Interviewer: What is the target?

Designer: Ribosomal large subunit pseudouridine synthase B, an enzyme that converts uridine to pseudouridine in ribosomal RNA.

Interviewer: The target sequence is: MPTLILFNKPYGVLSQFRSDDNNNFATLSDYFSDKSLRVAGRLDATSEGLLLLTADGQVNKALTHPPKANAGKKQGKTYWIQVEGDASDAQLQQLQTGVALKDGITLPAEVVRLSEAQIAEHIWQAPDKIAKRKVTTWLAITIFEGKNRQVRRMAAHVGLPCLRLIRMASSGFSLGNLEVGASTQIPLSPAHLKRLGVQPLSAATTTLQSRKKPRVLPPKSPQSKHPTSRRKQPLADSLKETAMRKQP

The starting binder, 63 residues long, is: KKKKEIILIILIIIVIIIRKNGIISKEEARDLLDELYNDYKEQFGDNEEVDMIMDYVERLLAR

Where does it sit?

Designer: Its second and third helices lie across target loops bearing Phe25, Arg42, Thr46 and Arg149, and a target helix bearing Arg152 and Arg153. All structures and binding verdicts here are computed, not measured. Each step edits the parent, the best binder so far; the contact partners we name belong to the target.

Interviewer: The first step combines p.Asn38Ser, p.Asp46Ile and p.Asp51Gln. Asn38, in helix two, hydrogen-bonds to Asn148; Asp46, in a loop, pairs with Arg42; Asp51, in helix three, bonds to Ala45's backbone. Any binding benefit?

Designer: None. They're a large predicted liability, leaving no reliable placement on the target. Disturbing these polar anchors may be responsible, but no edit is isolated.

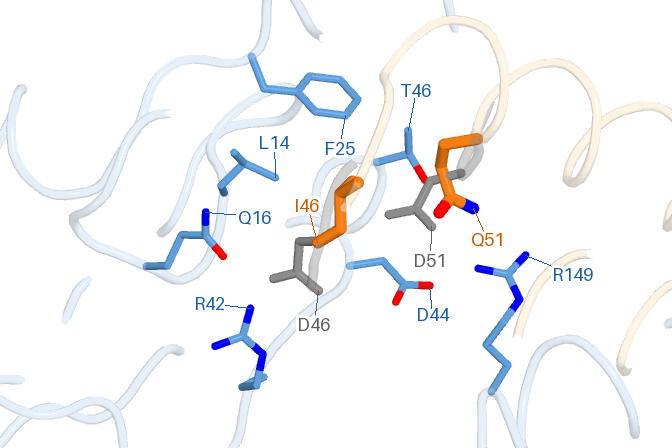
Edits p.Asp46Ile and p.Asp51Gln near Arg42, Asp44 and Thr46, with old side chains gray, new ones orange and target residues blue. The close-ups each come from a single predicted structure, whose polar contacts are dashed; only those that persist from model to model count as bonds in the text.

Interviewer: Next come p.Arg30Phe in helix two and p.Asp55Asn in helix three. Arg30 grazes Ala156 and His157; Asp55 bonds to Thr46 and pairs with Arg149 and Arg152. Does binding survive intact?

Designer: Yes, and it's predicted to improve, making this the parent. The binder shifts, Phe30 rests against Ala156 and His157, and Asn55 hydrogen-bonds to Thr46 and Arg149. Nonpolar packing may help, as may shedding an arginine near a positive surface, though the edits share the credit.

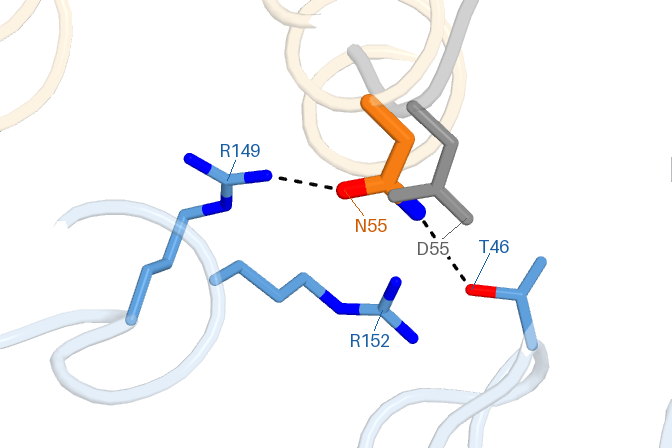
Edit p.Asp55Asn with target Thr46, Arg149 and Arg152.

Interviewer: Take p.Phe30Pro, at that Ala156 and His157 contact. Does it enhance binding?

Designer: No, it sharply reduces predicted binding. The binder moves, and Pro30 holds no lasting contact. Lacking a backbone amide hydrogen, proline probably also disturbs the helix.

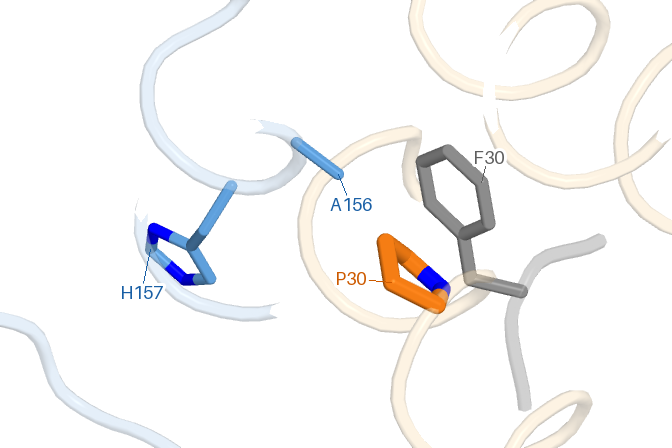
Edit p.Phe30Pro with target Ala156 and His157.

Interviewer: In helix three, Glu58 pairs with Arg149, and Ala62 nestles against Ala156 and Pro161. Any benefit from p.Glu58Asp with p.Ala62Trp?

Designer: None; the predicted loss is large, with no dependable bound arrangement. Tryptophan may be too bulky for that spot, though the shortened acid could contribute.

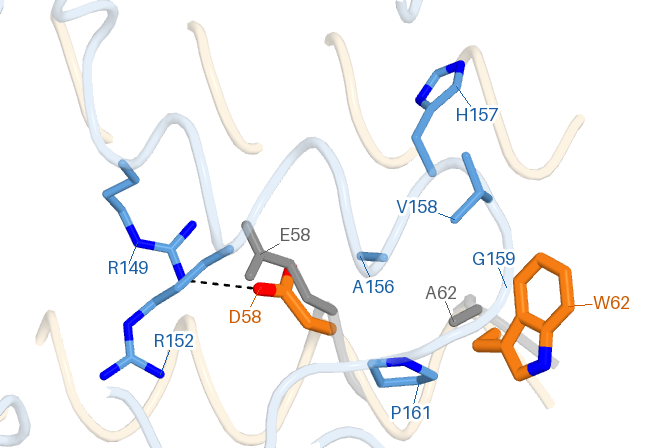
Edits p.Glu58Asp and p.Ala62Trp near target Arg149, Ala156 and Pro161.

Interviewer: Back to Phe30, against Ala156 and His157. Does binding survive p.Phe30Tyr intact?

Designer: No, the prediction weakens. Tyrosine touches the same residues, so contacts don't explain it. Perhaps its hydroxyl is poorly accommodated.

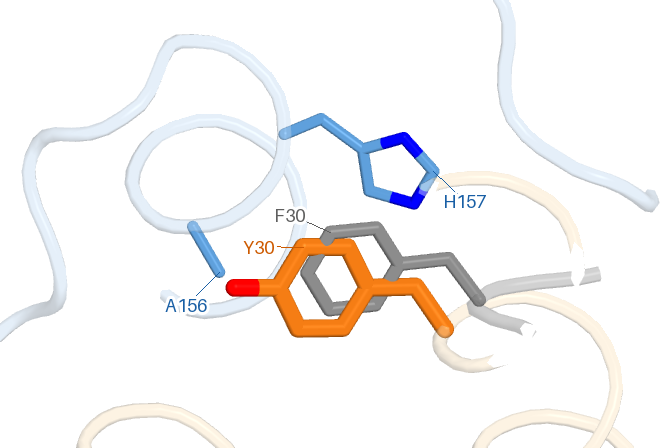
Edit p.Phe30Tyr with target Ala156 and His157.

Interviewer: Lys41, in helix two, bonds to Asn148, and Asn55 to Thr46 and Arg149. Does p.Lys41Trp with p.Asn55Tyr enhance binding?

Designer: No, modelled binding falls. The binder shifts, Trp41 leans on Arg42, and Tyr55 reaches Glu84, Arg133 and Leu163. These new contacts apparently don't repay the lost hydrogen bonds.

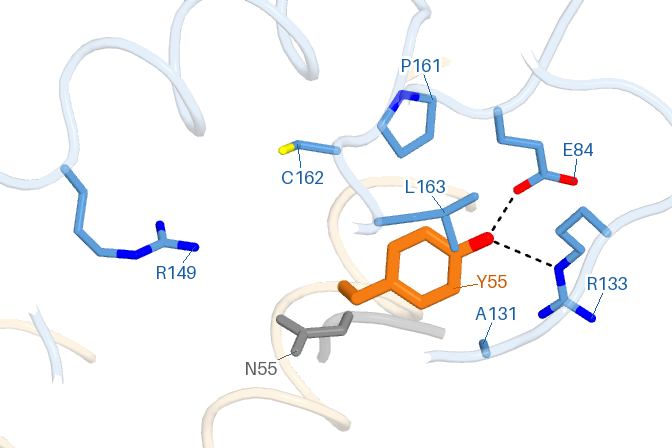
Edit p.Asn55Tyr with target Glu84, Arg133, Arg149 and Leu163.

Interviewer: Asn38 hydrogen-bonds to Asn148. Any benefit from p.Asn38Asp?

Designer: Yes, a predicted benefit, and it becomes the parent. Asp38 keeps that bond and gains a salt bridge to Lys102. Adding complementary charge with almost no change of shape likely explains it.

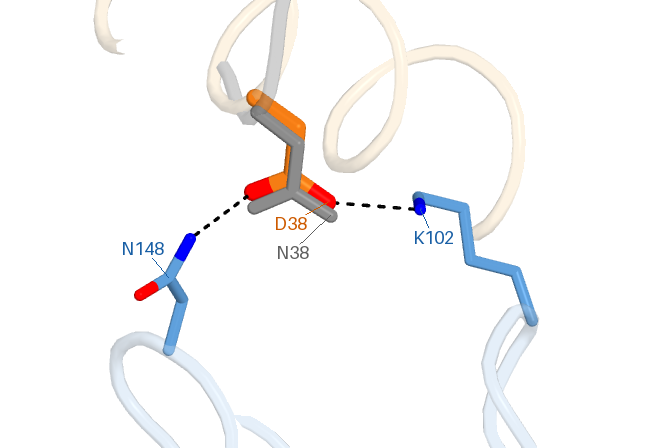
Edit p.Asn38Asp with target Lys102 and Asn148.

Interviewer: Glu35, in helix two, touches Lys102; in helix three, Glu49 brushes Asn22 and Ala62 meets Pro161. Does binding survive p.Glu35Trp, p.Glu49Asp and p.Ala62Arg intact?

Designer: No, it's predicted to weaken severely, and no trustworthy complex emerges. Losing an acid and adding a base may suit this positive site badly, but the effects can't be separated.

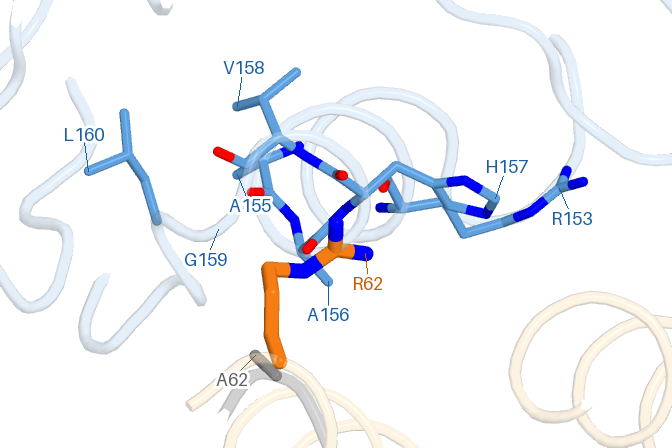
Edit p.Ala62Arg, overlaid on the parent's pose, near target Arg153, Ala156 and His157.

Interviewer: Now p.Tyr37Lys with p.Ala62Arg. Tyr37, in helix two, lies against Asn148 and Arg149, and Ala62 against Pro161. Does this enhance binding?

Designer: No, expected binding drops steeply, again without a reliable placement. Both add positive charge near target arginines. Every variant enlarging Ala62 fares this way, suggesting limited room, although each carries other edits.

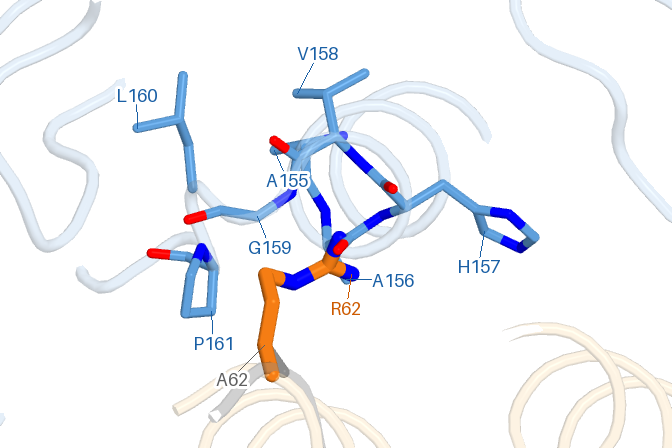
Edit p.Ala62Arg, overlaid on the parent's pose, near target Ala156, Gly159 and Pro161.

Interviewer: Asp34, in helix two, pairs with Arg153; Asn55 bonds to Thr46 and Arg149; Glu58 pairs with Arg149. Any benefit from p.Asp34Gln, p.Asn55Tyr and p.Glu58Asp?

Designer: None. They're a major predicted liability. Asp58 keeps its salt bridge, but Gln34 forfeits the one to Arg153, and Tyr55 turns toward Arg133 and Leu163. The shifted binder's Asp38 also loses Lys102. Several broken polar links probably add up.

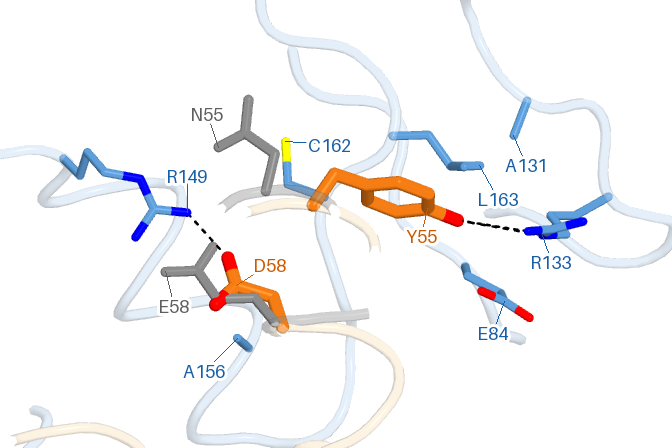
Edits p.Asn55Tyr and p.Glu58Asp with target Arg133, Arg149, Ala156 and Leu163.

Interviewer: Consider p.Ile23Leu, p.Glu48Leu and p.Arg59Tyr. Ile23, in a loop, has no regular partner. In helix three, Glu48 touches Phe25 and pairs with Arg42 but sits near Asp44, while Arg59 touches Pro161 near Arg133. Does binding survive intact?

Designer: Yes, the prediction improves, and all three enter the parent. The binder resettles, with Leu48 against Gly12, Phe25 and Ala45. Tyr59 hydrogen-bonds to Glu84 and Arg133 and covers Pro161 and Leu163. Leu23 stays uninvolved. Replacing like-charge repulsion with packing plausibly helps, though no edit earns individual credit.

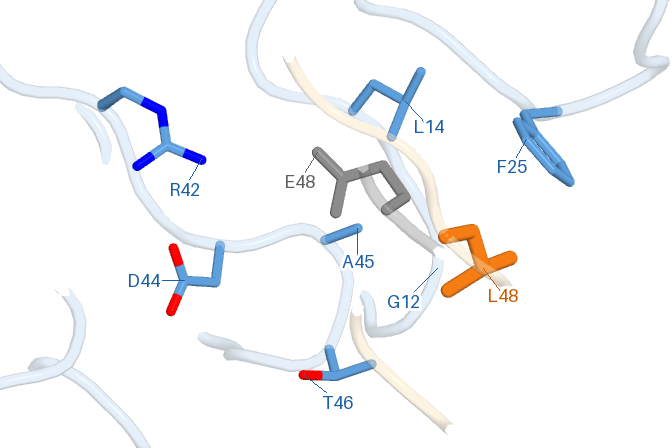
Edit p.Glu48Leu with target Gly12, Phe25, Arg42, Asp44 and Ala45.

Interviewer: Glu58 pairs with Arg149 and lies along Arg152 and Ala156. Does p.Glu58Leu enhance binding?

Designer: No, it reduces predicted binding. Leucine retains the packing but loses the salt bridge, and the binder shifts. The charge seems to matter here.

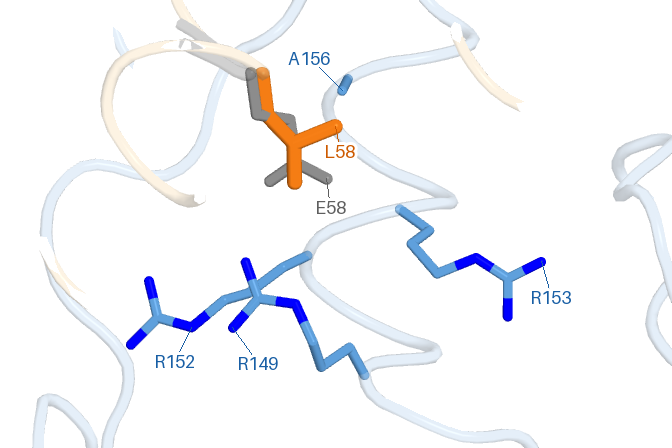
Edit p.Glu58Leu with target Arg149, Arg152 and Ala156.

Interviewer: Phe30 meets Ala156 and His157, Asp46 pairs with Arg42, and Asn55 links Thr46 and Arg149. Any benefit from p.Phe30Val, p.Asp46Leu and p.Asn55Gln?

Designer: None; computed binding is far poorer. Val30 keeps the same partners, Leu46 touches Leu14, Gln16 and Arg42 without a salt bridge, and Gln55 keeps Thr46 but swaps Arg149 for Leu163's backbone. Losing those bonds to arginines is a plausible cause.

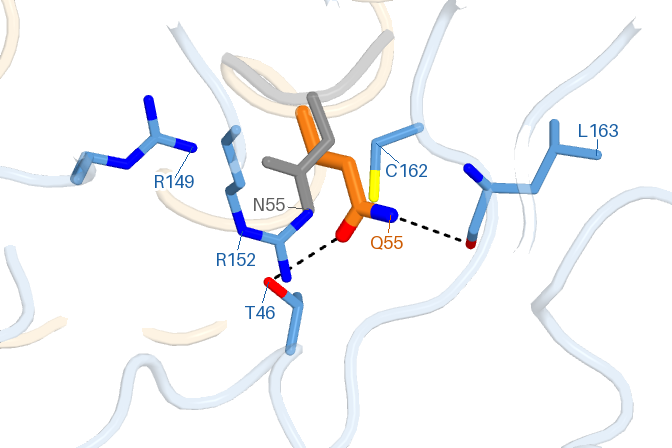
Edit p.Asn55Gln with target Thr46, Arg149 and Leu163.

Interviewer: Lys20, in helix one, has no consistent target contact. Does binding survive p.Lys20Gln intact?

Designer: Yes, essentially intact in the prediction, and the parent stays. Glutamine finds no steady partner either, which probably explains the indifference.

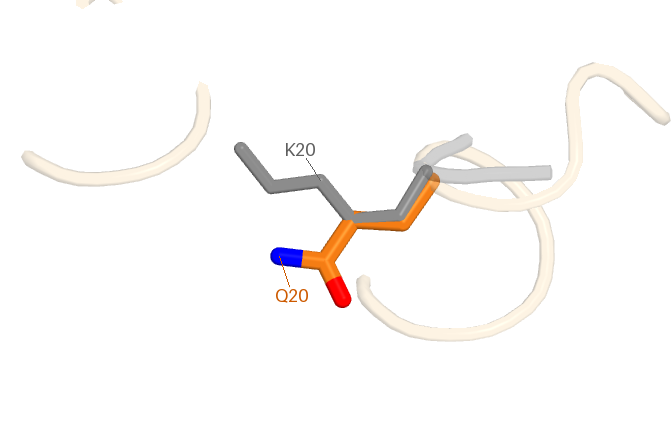
Edit p.Lys20Gln, with no target residue near enough to draw.

Interviewer: Does p.Phe30Leu, at the Ala156 and His157 contact, enhance binding?

Designer: No, predicted binding is about unaltered, so Phe30 stays. Leucine covers the same patch as the binder shifts. A sizeable nonpolar side chain apparently suffices, aromatic or not.

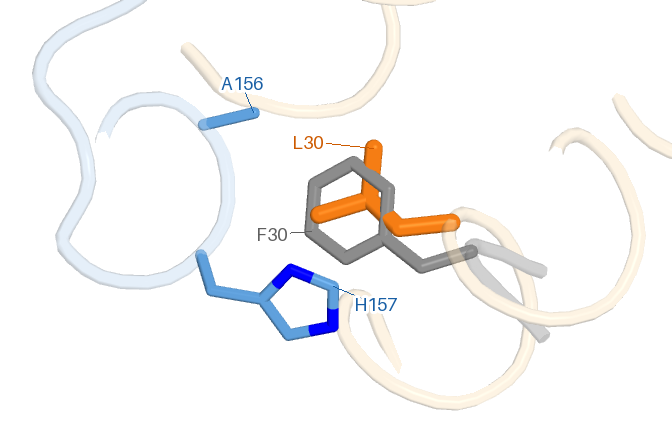
Edit p.Phe30Leu with target Ala156 and His157.

Interviewer: Lys41 bonds to Asn148, near the positive Arg42. Any benefit from p.Lys41Arg?

Designer: No predicted benefit, no real harm, and it isn't kept. Arginine adds contact with Arg42 but preserves both the hydrogen bond and the like-charge pairing, so the balance presumably changes little.

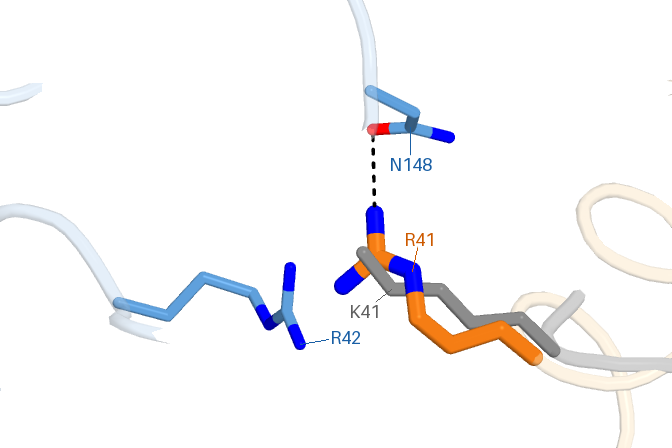
Edit p.Lys41Arg with target Arg42 and Asn148.

Interviewer: Leu48 sits against Gly12, Phe25 and Ala45, and Asn55 bonds to Thr46 and Arg149. Does binding survive p.Leu48Trp with p.Asn55Tyr intact?

Designer: No, it weakens greatly in the model. Trp48 trades Gly12 for Leu14, and Tyr55 abandons both bonds for Leu163's backbone. Every Tyr55 variant loses those bonds and falls behind, which casts suspicion on it, though it never appears alone.

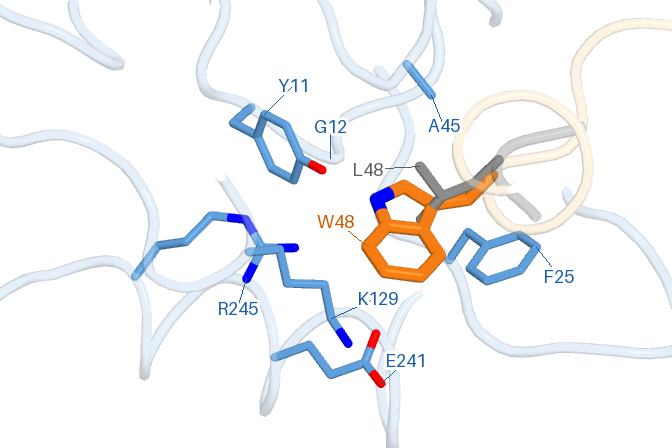
Edit p.Leu48Trp with target Gly12, Phe25 and Ala45.

Interviewer: Which design is best overall?

Designer: The one carrying p.Ile23Leu, p.Arg30Phe, p.Asn38Asp, p.Glu48Leu, p.Asp55Asn and p.Arg59Tyr. It's predicted to bind far better than the start, with a confidently modelled interface.

Its sequence is: KKKKEIILIILIIIVIIIRKNGLISKEEAFDLLDELYDDYKEQFGDNLEVDMIMNYVEYLLAR

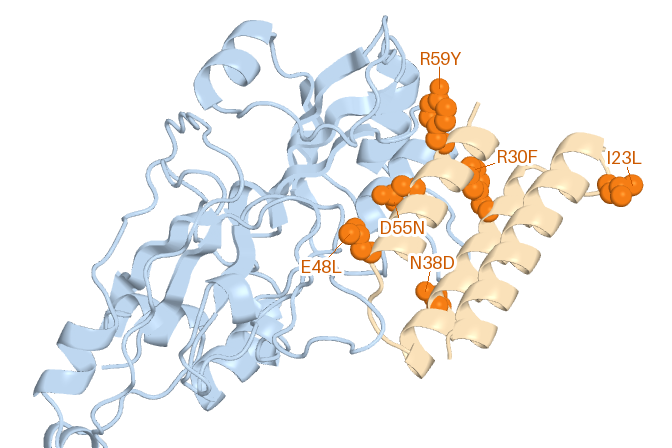
The whole final complex, target pale blue and binder pale orange, with side chains that differ from the start as orange spheres.

Interviewer: What does this target want from a binder?

Designer: The predictions favor acids facing its arginines: the binder's Asp34 at Arg153, Asp46 at Arg42 and Glu58 at Arg149. Asp38 bonds to Asn148, though its Lys102 salt bridge doesn't persist in the final model. Lysine or arginine at binder position 41 reaches Asn148 too, and a compact Asn55 links Thr46 and Arg149.

Around those polar contacts, they favor phenylalanine or leucine at binder position 30, Leu48 against Phe25, Tyr59 spanning Glu84, Arg133 and Pro161, and a small Ala62. They disfavor proline or tyrosine at 30 and leucine at 58. Less certainly, because those edits come in groups, they argue against bulk at 55 or 62, removing the acids at 34 or 46, and adding positive charge near the target's arginines.